The starting design was a nanobody (VHH) with no well-defined position on its target, an acylglycerol kinase family protein from Jeotgalibaca porci. Every structure and every effect on binding described here came from computation, not experiment. Residues are numbered sequentially along each chain, not by an antibody convention.

Target sequence: MLKCFVIINPSSGKIRYKEYLPELTNVLKQKFSEIELVYTEKKGDGIHYGLTTDADTVIVVGGDGTIREVVNGLMQQERVPKLGVIPAGTVNDLARALNIPLHPFKAIAVLKKDTVKYIDVG

Starting nanobody: QVQLQESGGGLVQPGGSLRLSCAASGSIGIAFVWGWYRQTPGNQRELVATIFGPTTTDYADSLKGRFTISRENAENTVYLQMNSLKPEDTAIYYCKYLQLRVFGGGDAYWGQGTQVTVSS

A model of the two together, with the target as the first chain:
Amino acid sequence: MLKCFVIINPSSGKIRYKEYLPELTNVLKQKFSEIELVYTEKKGDGIHYGLTTDADTVIVVGGDGTIREVVNGLMQQERVPKLGVIPAGTVNDLARALNIPLHPFKAIAVLKKDTVKYIDVG
Amino acid sequence: QVQLQESGGGLVQPGGSLRLSCAASGSIGIAFVWGWYRQTPGNQRELVATIFGPTTTDYADSLKGRFTISRENAENTVYLQMNSLKPEDTAIYYCKYLQLRVFGGGDAYWGQGTQVTVSS
């Protein structure tokens, strides 16, 4: 039983999340038996969701601030779920560092392939 | 594999200062988060501070203004500067390193801890 938790900042990005959400959810339904979607409304919501999630995979749809909040919450847990990012911010520094396509549909295509990439410093 | 080693703990009087260091060795990723935590007997580890990338920091509310997390550019070392220490800051301090991965989950690594004791 695999659970996915999707955290969406609805105020982020040039491409409105509603344009790609159907494709995202279609991909996730093929991979997970349980999917929960939540929306951030205020600063700190990402931290709360990251701290309290029991999901196997967390998908963050947002910019650097939202991702940073969620990671900060996850850092307070003993376990480390899989983390996926659909970049929806203006700058998207973390997505760039992780070499994630900055267009949401392209990022979803990477997720669909279930590809694991490691970033190597050496 | 990443290995972490804390140092800089010890005995200090109330009002004093200590600087903790956490040196990392092994395969250090580019996208990562460092954290300092502390633990008193009978309690869970509590978050003290995190640093995300080169400059973005967060602190436990009660410690804001007294503790500063930092890292050196191009160094695999993170620091915790602790000022105006109080007896309630007595704890084992741990560093944590989270290596971020695309769609693969992060690898989390803990240090062995360093004791800080604040007592007259």
């Amino acid at each position: 039983m695999l659970k996915c938790f999707v955290i969406i900042n609805p105020s982020s990005g040039k491409i409105r999340y509603k344009e790609y959400l159907p494709e995202l959810t279609n991909v996730l339904k093929q991979k997970f038996s349980e999917i929960e979607l939540v929306y951030t409304e205020k600063k700190g919501d990402g931290i709360h969701y990251g701290l309290t999630t029991d999901a196997d995979t967390v998908i963050v749809v947002g910019g650097d601030g939202t991702i940073r909040e969620v990671v900060n919450g996850l850092m307070q847990q003993e376990r480390v779920p899989k983390l996926g990012v659909i970049p929806a911010g203006t700058v998207n520094d973390l997505a760039r560092a992780l070499n994630i396509p900055l267009h949401p549909f392209k990022a979803i295509a990477v997720l669909k392939k279930d590809t694991v990439k490691y970033i190597d410093v050496g | 594999q990443v290995q972490l080693q804390e140092s800089g703990g010890g005995l200090v009087q109330p009002g004093g200062s200590l600087r903790l260091s956490c040196a990392a060795s092994g395969s250090i990723g580019i996208a990562f988060v460092w954290g300092w935590y502390r633990q008193t007997p009978g309690n869970q580890r509590e978050l003290v501070a995190t640093i995300f990338g080169p400059t973005t920091t967060d602190y436990a509310d009660s410690l804001k203004g007294r503790f500063t997390i930092s890292r050196e550019n191009a160094e695999n070392t993170v620091y915790l500067q602790m000022n105006s220490l109080k007896p309630e800051d007595t704890a084992i301090y741990y560093c944590k390193y989270l290596q971020l991965r695309v769609f693969g989950g992060g690898d989390a690594y803990w240090g062995q801890g360093t004791q800080v004791t604040v007592s007259s």

The first variant, F52D/G106Y, exchanged a CDR2 ring for an acid and a CDR3 glycine for tyrosine. Without a settled pose, neither old residue had assignable contacts. The pair was predicted to impair binding and was dropped. Its own pose was also uncertain, leaving the cause open.

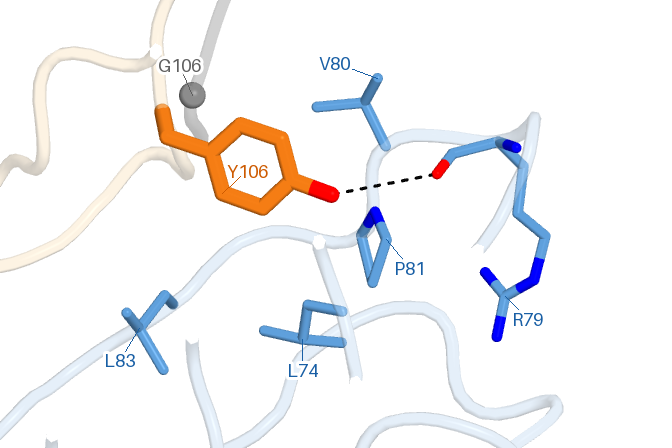
Binder substitution G106Y, with the old residue in gray, the new in orange, and target residues including V80, P81 and L83 in blue. Here and below, any dashes link polar atoms that lie close in one sampled model; some don't hold up in repeat predictions, and the text doesn't count them.

A31I/F52E enlarged a CDR1 alanine and put a longer acid at position 52. Put simply, the binder was expected to stick less tightly. No reliable contacts emerged to explain why.

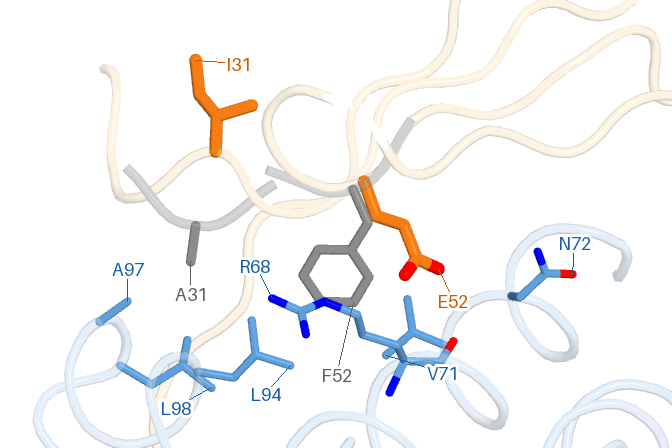
Binder substitutions F52E and A31I near target R68, V71, L94 and L98.

I30F/T50K/D58Y/R101Y spread three aromatic rings and a lysine across the three CDRs. Computed binding was weaker, and the nanobody still lacked a definite placement.

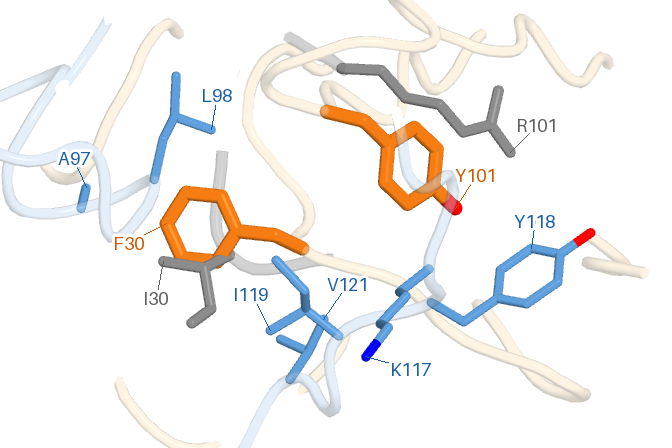
I30F and R101Y near target A97, L98 and Y118, with the old binder laid onto the new pose.

I28V/G35F/L98V/F103D shortened two aliphatic side chains, added a ring in CDR1 and replaced one in CDR3 with an acid. Once these were in place, the modelled nanobody bound more loosely, again with no trustworthy pose to interpret.

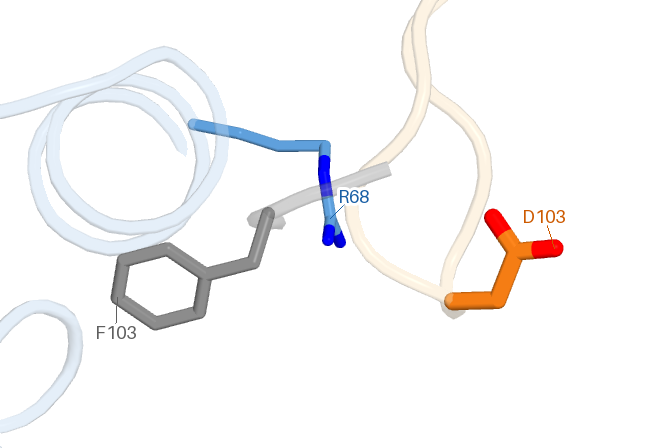
F103D beside target R68, with the old binder superimposed on the new pose.

L98V/L100F/G106F altered only CDR3, making it more aromatic. With these substitutions, the predicted grip was worse and the pose unresolved. The starting design remained the current lead.

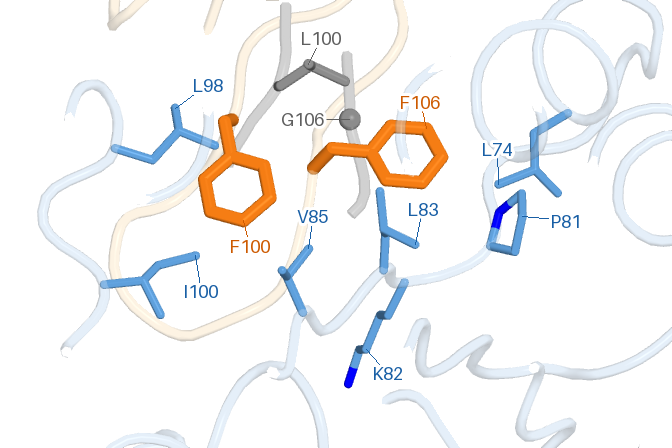
Binder substitutions L100F and G106F near target P81, L83 and V85.

I30S/V102F/F103L/G105P put a serine in CDR1, moved a CDR3 ring one place earlier and replaced a flexible glycine with proline. The set improved predicted binding and became the current lead.

A defined pose now appeared. Binder F102 lay against target V85 and I100, while binder L103 met target L111 and formed a backbone-to-backbone hydrogen bond with target L83. P105 rested on target K82, and S30 grazed target A97. Plausibly, proline restrained the loop while the two nonpolar side chains filled a hydrophobic patch, although no substitution was tested alone.

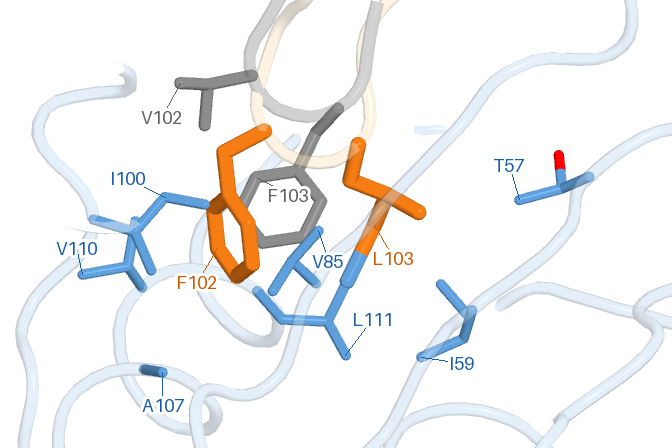
Binder substitutions F103L and V102F among target V85, I100, V110 and L111.

F52Y/K96F/L100E/F102Y changed four interface residues. F52 had lain against target R68, V71 and L94, and K96 had leaned on target M75 and hydrogen-bonded to its backbone. L100 had brushed target L83 and L98, and F102 had covered target V85 and I100. The variant was predicted to stick far less tightly and was discarded. The defined pose vanished, perhaps because a charge and two hydroxyls were costly to bury against largely nonpolar surfaces.

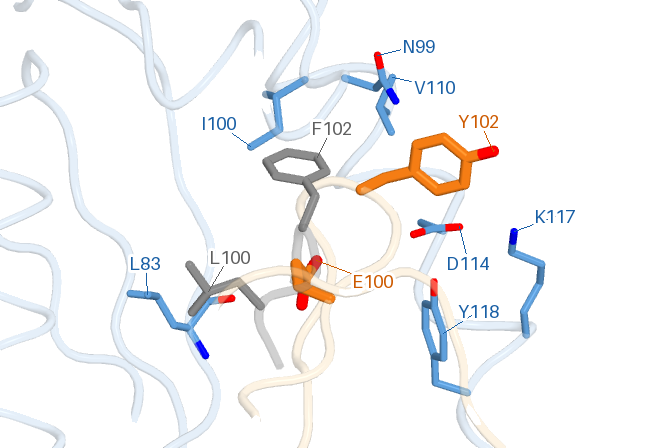
Binder substitutions F102Y and L100E near target L83, I100, V110 and Y118.

In V33T/F52L/T56Q/G104E, F52 was replaced along with V33, which touched target M75, T56, which touched target R68, and G104, which skimmed target K82 and L83. Computed binding was essentially unaltered, and the current lead was retained.

L52 kept all the phenylalanine's partners, suggesting that nonpolar bulk mattered there more than aromaticity. T33 met target V71 and M75, Q56 shifted to target L94, and E104 stayed peripheral. Binder F32 took over from A31 against target L98.

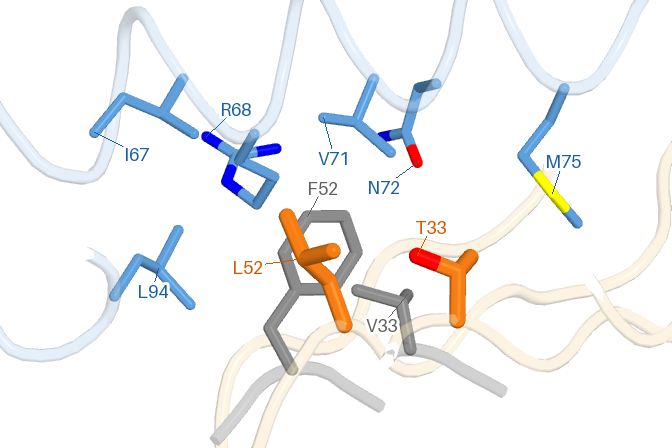
Binder substitutions F52L and V33T facing target R68, V71, M75 and L94.

G35T/F102Y/L103Y altered a glycine that grazed target M75, together with the CDR3 pair lying on target V85, I100 and L111. So modified, the nanobody was predicted to bind more loosely, and the variant was set aside.

The contacts alone did not explain this. Y102 hydrogen-bonded to the backbone of target V85 and A107, Y103 kept the bond to target L83 while reaching target K31, F32, T57 and D114, and binder Y37 engaged target Q76. New hydrogen bonds may not have repaid the cost of stripping water from the hydroxyls.

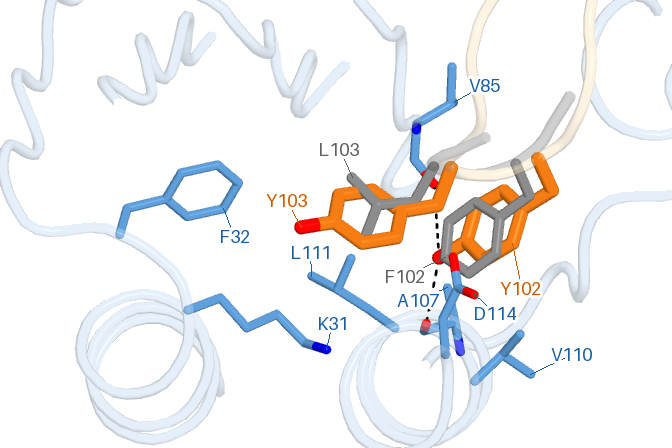
Binder substitutions F102Y and L103Y among target K31, F32, V85, A107 and L111.

L98I/L103R replaced one binder leucine lying on target M75 and V80 and another engaging target L83 and L111. With this pair, the modelled grip was far worse, and the current lead stood. No dependable pose remained. A charged arginine in a hydrophobic site was the likelier cause, though isoleucine's different branching could have contributed.

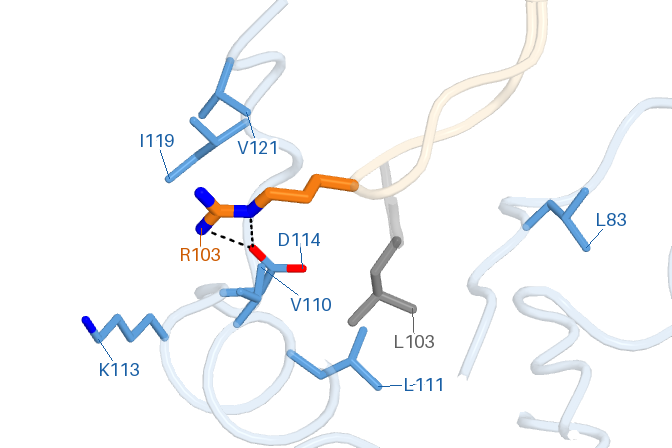
Binder substitution L103R near target L83, V110, L111 and D114.

T50W/F52D/G106F changed F52 and two residues in light contact, T50 near target N72 and M75, and G106 near target V80 and P81. The combination impaired predicted binding and was not kept. The pose again became uncertain. Aspartate probably suited target V71 and L94 poorly, and the new rings may have crowded the interface.

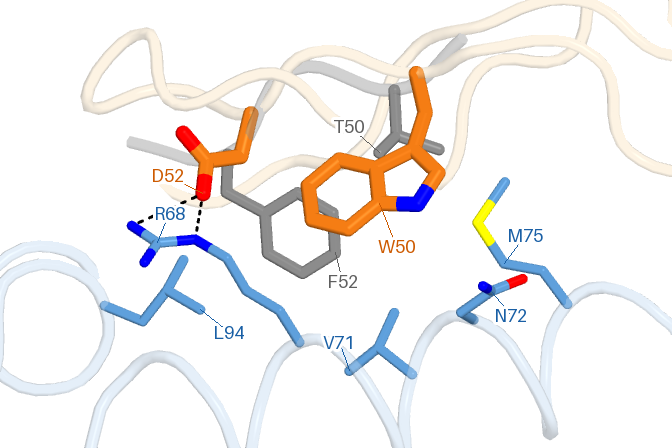
Binder substitutions F52D and T50W near target R68, V71, N72 and M75.

K96T/G106Q shortened the lysine that bonded to the backbone of target M75 and gave a side chain to the glycine beside target V80 and P81. In short, the binder was expected to stick far more tightly, and this became the current lead.

T96 still touched target M75, without the hydrogen bond, and Q106 settled on target V80. Binder Y37 gained a hydrogen bond to the backbone of target N72 and contact with target Q76. Binder A31 reached target A97, while F102 lost its contact with target V85. Removing a long, charged side chain may have let the framework seat closer, but glutamine's share could not be separated.

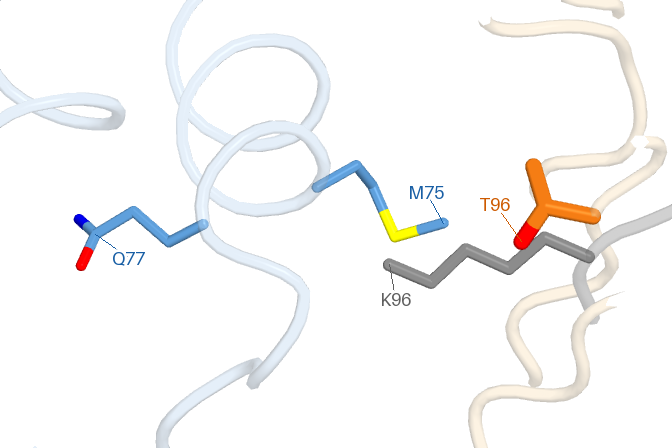
Binder substitution K96T beside target M75 and Q77.

P54T/T56G replaced a CDR2 proline with no consistent target partner and the threonine resting on target R68. Computed binding was tighter, and both substitutions were carried forward. T54 made no lasting contact and G56 only brushed target R68, but binder T55 now met target D93 and V33 settled against target M75. The benefit was probably indirect, arising from a more pliable loop.

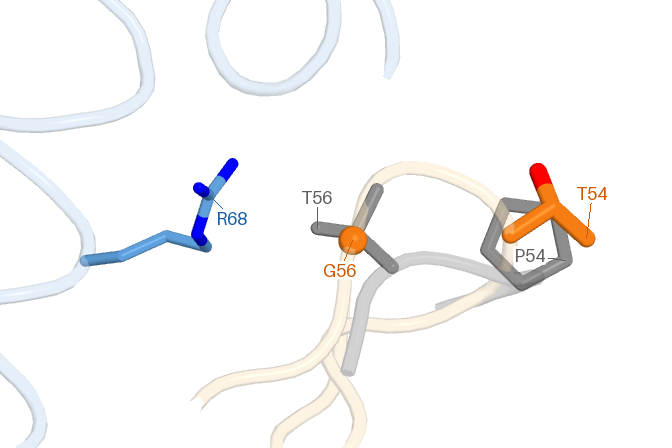
Binder substitutions T56G and P54T near target R68.

A31R/V33T/T96A changed an alanine lying on target A97 and L98 and two residues touching target M75. Once they were made, the modelled nanobody bound more loosely, so the substitutions were dropped. R31 kept the alanine's partners, but T33 left target M75, A96 only skimmed it, and binder Y37 lost its bond to target N72. Looser packing on this helix was a plausible cause. V33T had appeared earlier in a neutral variant, so it could not be singled out.

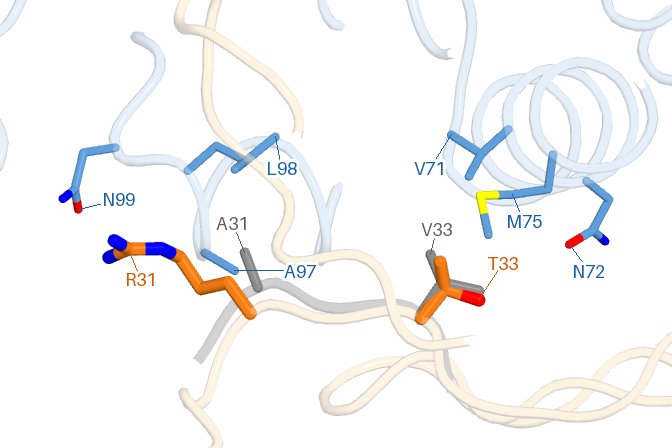
Binder substitutions A31R and V33T near target V71, M75, A97 and L98.

T55G/G56S/D107E altered the threonine on target D93, the glycine grazing target R68 and an aspartate with no regular partner. With these substitutions, the predicted grip was better, and the variant became the current lead.

S56 rested on target R68, whereas G55 and E107 made no persistent contact. Binder T54 now reached target D93 and L94, and V33 added target V71, although T96 drew away from target M75. Moving the glycine one place may have let CDR2 turn more comfortably.

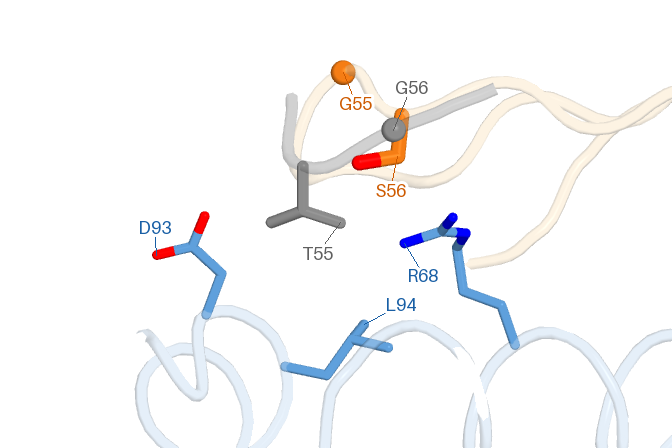
Binder substitutions T55G and G56S near target R68, D93 and L94.

That variant was the best overall, with a confidently modelled interface and far better predicted binding than the start. It carried I30S/P54T/T55G/T56S/K96T/V102F/F103L/G105P/G106Q/D107E.

Final nanobody: QVQLQESGGGLVQPGGSLRLSCAASGSIGSAFVWGWYRQTPGNQRELVATIFGTGSTDYADSLKGRFTISRENAENTVYLQMNSLKPEDTAIYYCTYLQLRFLGPQEAYWGQGTQVTVSS

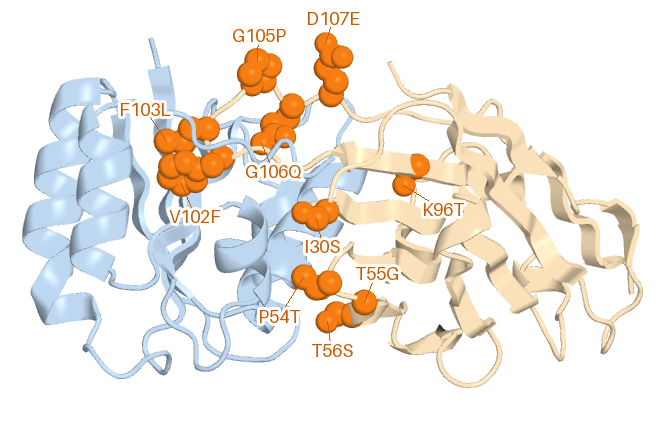
The whole final complex, with the target in pale blue, the binder in pale orange and side chains that differ from the start as orange spheres.

The predictions favored a binder that covered two largely nonpolar regions. In CDR3, they favored hydrophobic F102 against target V85, I100 and V110, and L103 against target L111 with its backbone bonded to target L83, followed by P105 and by Q106 on target V80. Along the target helix from R68 to Q76, they favored phenylalanine or leucine at binder position 52, aliphatic V33 and L98 against target M75, and a compact threonine at 96. Polar binder residues completed this face: Y37, T50 and D58 hydrogen-bonded to target N72, while D58 and D61 formed salt bridges with target R68 and K43, respectively. Small residues, including a glycine, suited binder positions 54 to 56.

The disfavored variants carried charges at binder positions 52, 100 or 103, tyrosine at 102, or aromatic rings at 106. Because substitutions always came in groups, these are features the predictions suggest avoiding, with no single one shown to be responsible.